Mutations in an antibody Fv designed against diphthamide biosynthesis protein 3

The target was diphthamide biosynthesis protein 3, a small eukaryotic protein involved in forming diphthamide, a modified histidine in elongation factor 2. The site on it combined an acidic stretch with aromatic side chains and cysteine-bearing loops. None of the binders was made or assayed, and all structures and outcomes were computed.

Target sequence: MGLSYYDEIELEDMEFDEAKQVFHYPCPCGDRFEITPAQLRDEEDIARCPSCTLIIRIIYDPLDLE

Starting Fv: VH: QVQLVQSGAEVKKPGASVKVSCKAFGYTFTRYAIHWVRQAPGQGLEWVGWILPGYDMTRYAQKFQGRVTMTRDTSISTAYMELSRLRSDDTAVYYCARQLGPTGTGLASWGQGTMVTVSS VL: DIQMTQSPSSVSASVGDRVTIACQASQYVSFFLNWYQQRPGKAPQLLIYKASNLHSGVPSRFSGSGSGTDFTLTINSLQPEDFATYYCQQDYNLPYTFGGGTKLEIK

Folding the sequences together gives this model.
Amino acid sequence: MGLSYYDEIELEDMEFDEAKQVFHYPCPCGDRFEITPAQLRDEEDIARCPSCTLIIRIIYDPLDLE
Amino acid sequence: QVQLVQSGAEVKKPGASVKVSCKAFGYTFTRYAIHWVRQAPGQGLEWVGWILPGYDMTRYAQKFQGRVTMTRDTSISTAYMELSRLRSDDTAVYYCARQLGPTGTGLASWGQGTMVTVSS
Amino acid sequence: DIQMTQSPSSVSASVGDRVTIACQASQYVSFFLNWYQQRPGKAPQLLIYKASNLHSGVPSRFSGSGSGTDFTLTINSLQPEDFATYYCQQDYNLPYTFGGGTKLEIK
Repeated sequence: MGLSYYDEIELEDMEFDEAKQVFHYPCPCGDRFEITPAQLRDEEDIARCPSCTLIIRIIYDPLDLE
Repeated sequence: QVQLVQSGAEVKKPGASVKVSCKAFGYTFTRYAIHWVRQAPGQGLEWVGWILPGYDMTRYAQKFQGRVTMTRDTSISTAYMELSRLRSDDTAVYYCARQLGPTGTGLASWGQGTMVTVSS
Repeated sequence: DIQMTQSPSSVSASVGDRVTIACQASQYVSFFLNWYQQRPGKAPQLLIYKASNLHSGVPSRFSGSGSGTDFTLTINSLQPEDFATYYCQQDYNLPYTFGGGTKLEIK
């Protein structure tokens, strides 16, 4: 029932794309996991890969989103 | 403790194929990608590709696409790299290596290397 | 493909010296840059991952810095065991690529 994420990573280890307003992190499939600041502010902590089924959990401090 | 043990040296003729094995110890084999990296004599390192054994997911450098196949047998925690239509410039030490973490960057654990010699 | 250029290709130094090795990516790689040490006849060993993080067991005299395209490995106070070849490697985009190496030799 609970999500089975592939890994957990710190938000500070992600790359931020200012133009698209999205955090990226390399996926084993060759694409990137994605999560937005809006999603994180809404307490979503799962980054998803658009090209495969892998997911990762993001460890972050909500204060870092300000 | 993480350990990767590779099969022994191979001598091949041009046009043949070689299959190198990499047996993993000391960790959950299915959780970490296994990379293959080669090094020609006196040269630098070249990434060949990787396999994620738990998902049977593979990615290859374009220059090897069509000639390399990476497989695994999860029952014996072993990854394989097969390179076909060998040329003399495929002569190299072939390493398997495991990533630091499941998504982590950096190749933290390396096999001892397998010398593949392709004699013309 | 992202090409990684290391400089210098070789350097002679003495025990106790401070050595700096540069690595430049042909394209933006953020902080997804690793450093490896390779002794003759041995497999490479991870020194630094994500530009600046020391791998477990690596002495504190090693440090890494940089982001984007320009990266530096610094060895403070060289020891006899540090004479080896050093490689940078990007893992931002496939295919992952290595620099040409920097051979560090005893003077």

Numbering ran sequentially along each chain, without an antibody scheme. Binder residues are labeled heavy or light, and all others are the target's. Initially, the heavy chain covered Tyr6, Asp7, Pro28 and Cys29, while the light chain faced Asp13, Glu15, Tyr25 and Arg32. Each mutant was compared with its parent, the best design up to that point.

(1) Heavy W50F + P102W was expected to bind far more weakly than the parent. Heavy Trp50 had rested on Pro28 and hydrogen-bonded to its backbone, while heavy Pro102 had lain against Tyr6 and Asp7, its own backbone bonding to Tyr6. The mutant could not be placed reliably on the target. Tryptophan may have been too bulky for the proline's place, but the mutations were not separated.

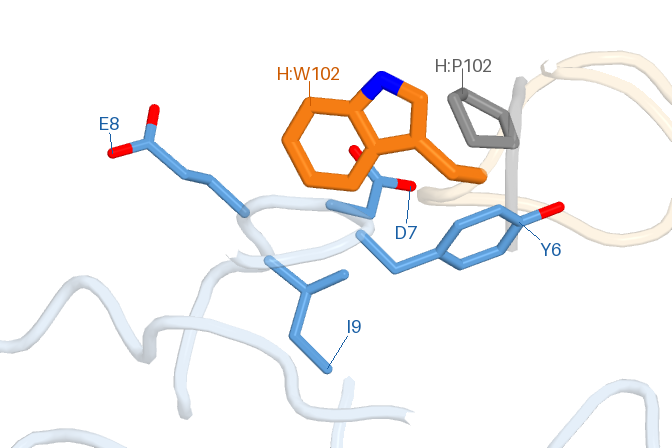
Heavy P102W overlaid on the parent's pose, with the old side chain gray, the new one orange, and target Tyr6, Asp7, Glu8 and Ile9 blue. Each close-up shows one of several predicted models, with close polar atoms joined by dashes; the text counts only contacts that most of the models share.

(2) For heavy A33M + T103N, the prediction was a large regression from the parent. Heavy Ala33 had only grazed Tyr6, but heavy Thr103 had nestled among Tyr6, Asp7 and Phe33, hydrogen-bonding to Asp7 through both backbone and side chain. No dependable complex emerged. Either larger side chain might have disturbed this close fit.

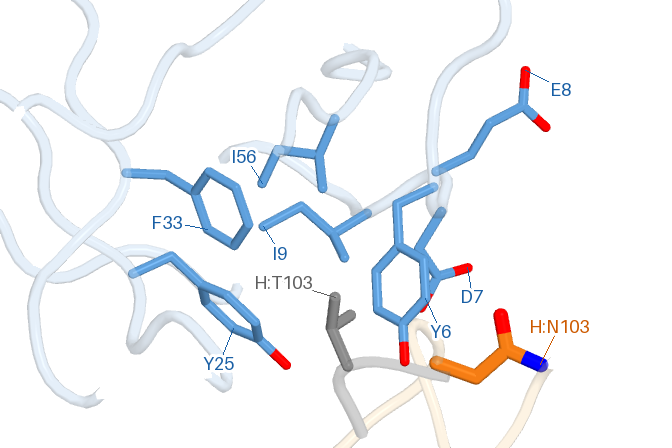
Heavy T103N overlaid on the parent's pose, near target Tyr6, Asp7 and Phe33.

(3) Carrying heavy M57D + G104R, the Fv was impaired in predicted binding. Heavy Arg104 formed a salt bridge with Asp13, where glycine had offered little contact, but heavy Asp57 lost the methionine's packing against Cys29 and Cys52. Trading that nonpolar contact for a carboxylate near an acidic target probably cost more than the bridge returned.

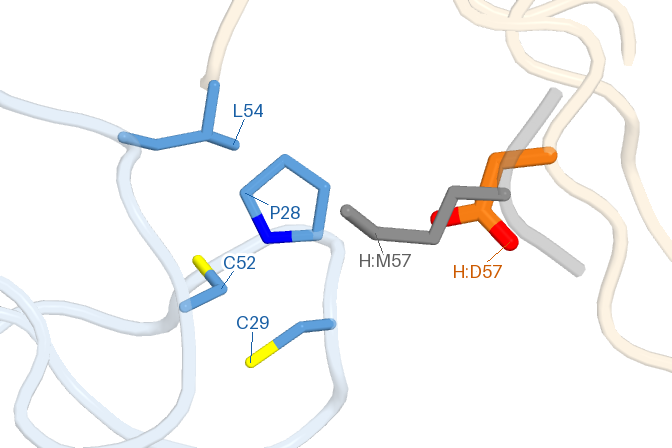
Heavy M57D with target Pro28, Cys29, Cys52 and Leu54.

(4) The modeled complex suggested that heavy T105D + light S30R tightened binding. Light Ser30 had simply leaned on Glu15. The arginine retained that contact and hydrogen-bonded to the backbone of Glu12, Asp13 and Met14, as suits a long, cationic donor beside an acidic stretch. Heavy position 105 only brushed Tyr25 before and after, making the arginine the likelier contributor, although it was not tested alone. This mutant became the parent.

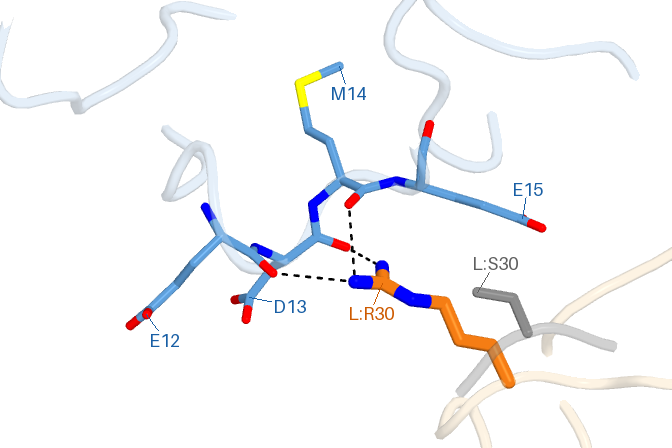
Light S30R with target Glu12, Asp13, Met14 and Glu15.

(5) Relative to the new parent, heavy R31F + L52A greatly weakened the computed association. Heavy Arg31 had been in marginal contact with Tyr6, whereas heavy Leu52 had packed against Tyr6 and Leu54. Alanine may have left a gap in this hydrophobic patch, but the mutant's placement was too uncertain to show it.

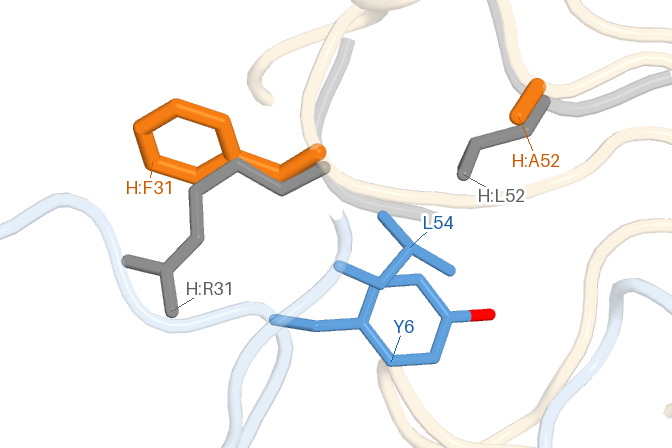
Heavy R31F + L52A with target Tyr6 and Leu54.

(6) Heavy L52R + R59V was predicted to bind much less tightly than the parent, and gave no trustworthy pose. One mutation put a charge where leucine had met Tyr6 and Leu54. The other removed an arginine that had lain along Cys29 and hydrogen-bonded to its backbone, which a valine side chain cannot do. Either could have been responsible.

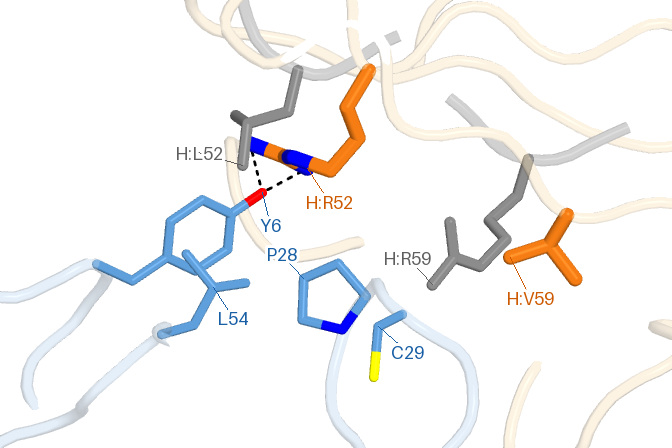
Heavy L52R + R59V with target Tyr6, Pro28, Cys29 and Leu54.

(7) The computed result for heavy T103S + light L94P was a steep decline from the parent, with the binding geometry left unresolved. Serine kept the hydroxyl of heavy Thr103 but lacked its methyl group, perhaps loosening the fit against Tyr6 and Asp7. Proline replaced the leucine that had covered Gly30 and may also have distorted its loop.

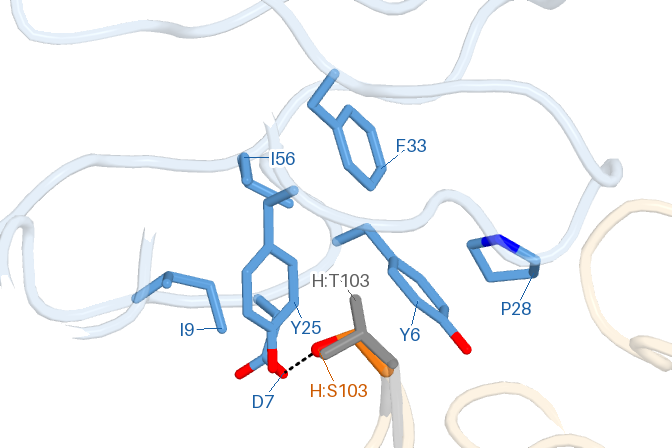
Heavy T103S with target Tyr6, Asp7, Pro28 and Phe33.

(8) With light Y28K + L94K, the Fv had poorer predicted binding than the parent. Light Lys28, like the tyrosine, scarcely reached Glu15. Light Lys94 exchanged the leucine's packing at Gly30 for a hydrogen bond to the Pro28 backbone, and light Arg30 lost its bond to Glu12. Added positive charge was apparently not sufficient in itself.

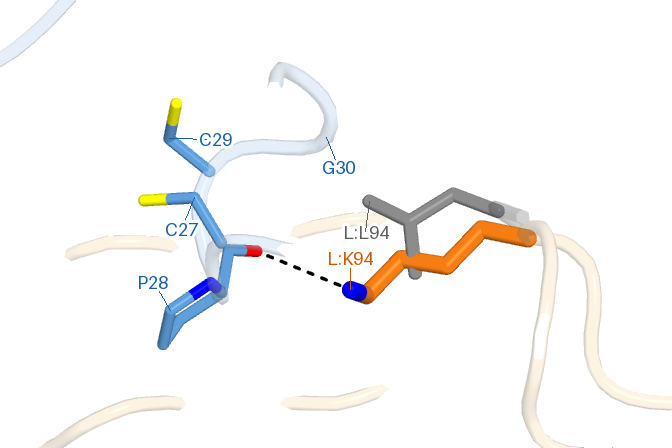
Light L94K with target Cys27, Pro28, Cys29 and Gly30.

(9) The model indicated that heavy D105G + light Y28K left binding about the same. Glycine gave up a faint contact with Tyr25, and this time light Lys28 formed a salt bridge with Glu15. That gain may have been offset by losses elsewhere, including the bridge from light Lys50 to Asp13 and the bond from light Arg30 to Glu12. The parent was retained.

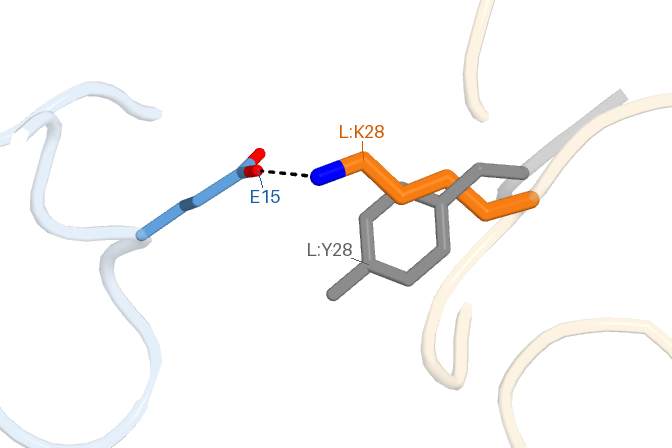
Light Y28K with target Glu15.

(10) Compared with the parent, heavy P102L + light D91T weakened the predicted association. Leucine preserved the proline's contacts with Tyr6 and Asp7, and light Asp91 had made only glancing contact with Pro26. The cost may have been indirect, since heavy Trp50 lost its hydrogen bond to Pro28 and light Lys50 its salt bridge with Asp13.

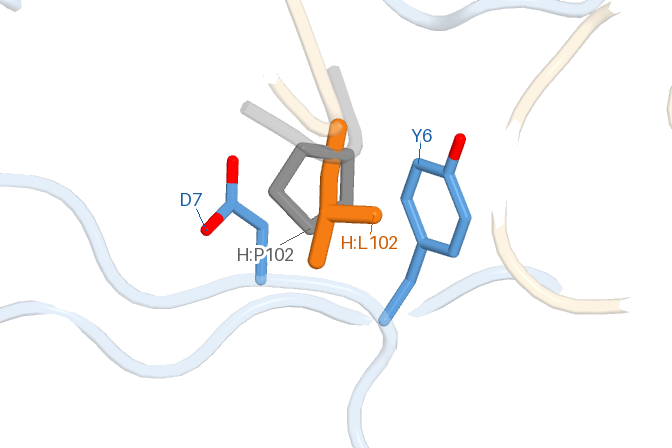
Heavy P102L with target Tyr6 and Asp7.

(11) Heavy L100M + light F31Y was expected to show weaker binding than the parent. Heavy position 100 had no lasting contact with the target in either form. Light Phe31 had packed against Asp13, and the tyrosine instead hydrogen-bonded to that residue's side chain and backbone. These contacts did not explain the decline.

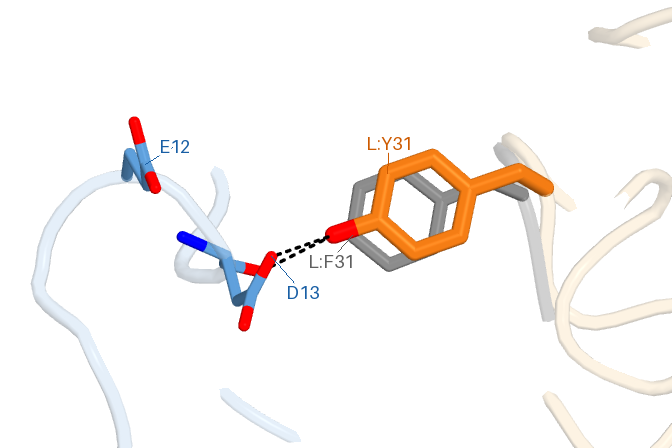
Light F31Y with target Glu12 and Asp13.

(12) For heavy M57V + light F32V, the prediction was a severe regression, without a reliable model of the complex. Heavy Met57 had reached Cys29 and Cys52, and light Phe32 had sat against Tyr25 and Pro26. Valine, although hydrophobic, was plausibly too short at one or both positions.

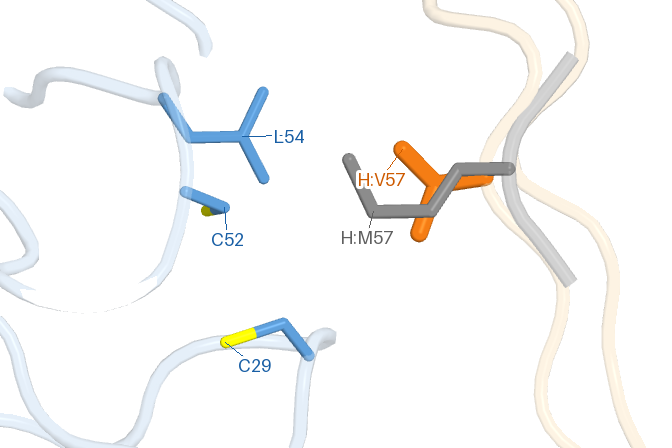
Heavy M57V with target Cys29, Cys52 and Leu54.

(13) Carrying heavy L107F + light Y92K, the Fv was improved in predicted binding. Light Tyr92 had hydrogen-bonded to Glu15 and engaged Arg32, whereas the lysine merely skirted Glu15 and Pro26. Heavy position 107 made no consistent target contact before or after. Elsewhere, heavy Thr103 gained packing against Pro28 and light Asn93 lost its bond to Arg32. The contacts gave no clear explanation, though charge complementarity or better packing within the Fv may have helped. Both mutations were carried forward.

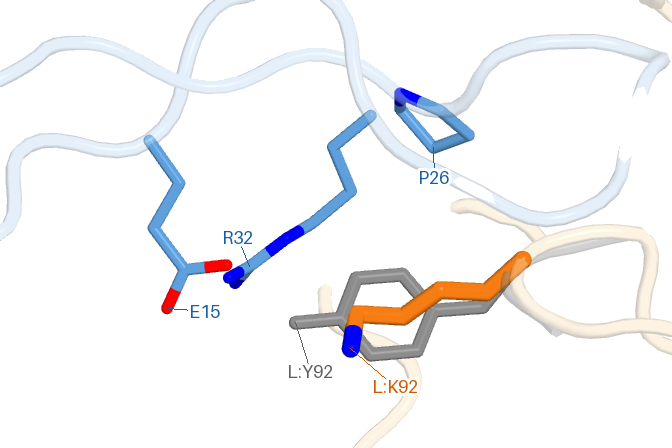
Light Y92K with target Glu15, Pro26 and Arg32.

(14) The modeled complex suggested that heavy W50L + light N53R bound more tightly than its parent. Light Arg53 formed a salt bridge with Asp13, where asparagine had made no stable contact. Heavy Leu50 gave up the tryptophan's hydrogen bond and most of its contact with Pro28, but heavy Met57 now settled against Pro28 and Cys29. The bridge and this repacking may together have outweighed the loss. This mutant became the parent.

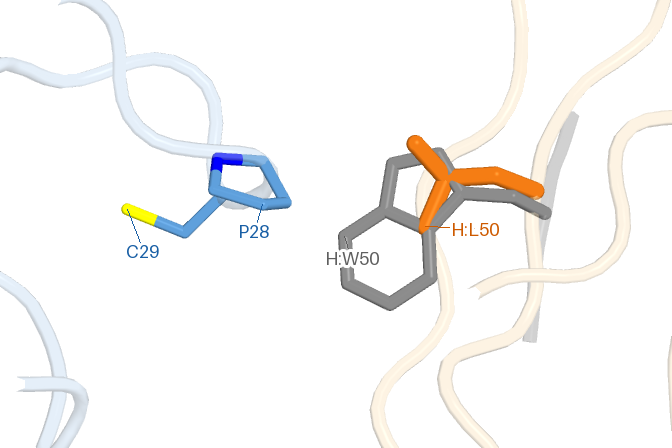
Heavy W50L with target Pro28 and Cys29.

(15) Relative to that parent, heavy L52F + Y55E sharply weakened the modeled association. Both original residues had packed against Tyr6 and Leu54. The Fv shifted, bringing heavy Phe52 against Pro28, Cys29 and Leu54, while heavy Glu55 met Cys52 and hydrogen-bonded to Thr53. Neither still covered Tyr6, and heavy Pro102 lost its backbone bond to it, suggesting that the new contacts could not replace this hold on the tyrosine.

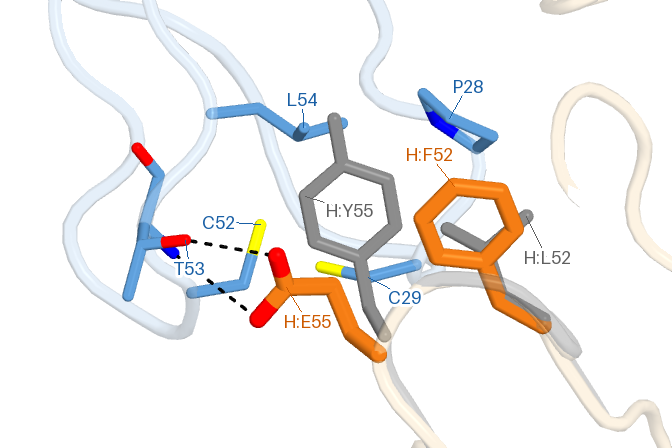
Heavy L52F + Y55E, with the parent overlaid on the new pose, near target Pro28, Cys29, Cys52, Thr53 and Leu54.

(16) Heavy M57F + R59F was predicted to bind less well than the parent. Heavy Phe57 kept contact with Cys29 but not Pro28, and heavy Phe59 hardly met Cys29, lacking the arginine's hydrogen bond to its backbone. Rigid rings seemed to follow this loop less well than the flexible side chains they replaced.

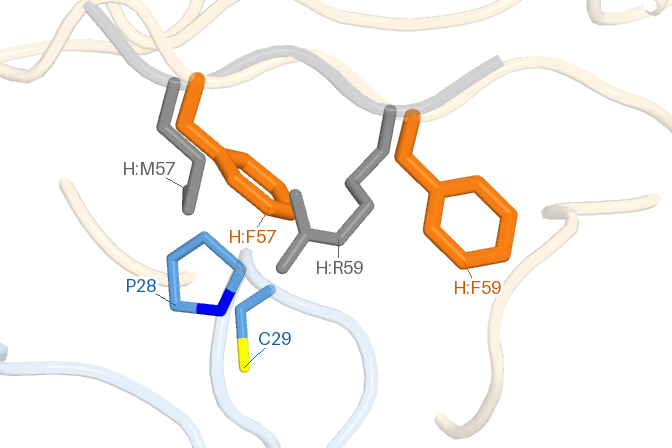
Heavy M57F + R59F with target Pro28 and Cys29.

The best design overall was mutant 14, which carried heavy W50L + T105D + L107F and light S30R + N53R + Y92K. It was predicted to bind far better than the starting Fv, and its interface was modeled with confidence.

Final Fv: VH: QVQLVQSGAEVKKPGASVKVSCKAFGYTFTRYAIHWVRQAPGQGLEWVGLILPGYDMTRYAQKFQGRVTMTRDTSISTAYMELSRLRSDDTAVYYCARQLGPTGDGFASWGQGTMVTVSS VL: DIQMTQSPSSVSASVGDRVTIACQASQYVRFFLNWYQQRPGKAPQLLIYKASRLHSGVPSRFSGSGSGTDFTLTINSLQPEDFATYYCQQDKNLPYTFGGGTKLEIK

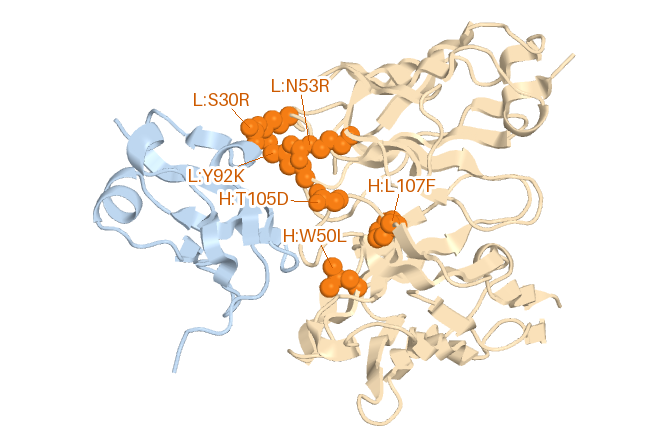
The final complex, with the target pale blue, the Fv pale orange, and side chains that differ from the start as orange spheres.

On the light chain, the predictions favored long, basic side chains directed at the target's acidic stretch. In the final model, light Arg30 bonded to the backbone from Glu12 to Met14, light Lys50 and light Arg53 paired with Asp13, and light Lys92 had come to form a salt bridge with Glu15. Nonpolar packing accompanied these, from light Phe31 at Asp13, light Phe32 at Tyr25 and Pro26, and light Leu94 at Gly30.

On the heavy chain, they favored keeping a close fit around Tyr6, Asp7 and Leu54, supplied by hydrophobic heavy Leu52 and heavy Tyr55 and by compact heavy Pro102 and heavy Thr103. The loop at Pro28 and Cys29 was best served by flexible, nonpolar heavy Met57 and the hydrogen-bond donor heavy Arg59, whereas heavy Trp50 was replaceable. Because all mutations came in pairs, these individual preferences remained inferences. The predictions disfavored resizing or charging the retained packing residues, and gaining a polar contact at the expense of existing packing.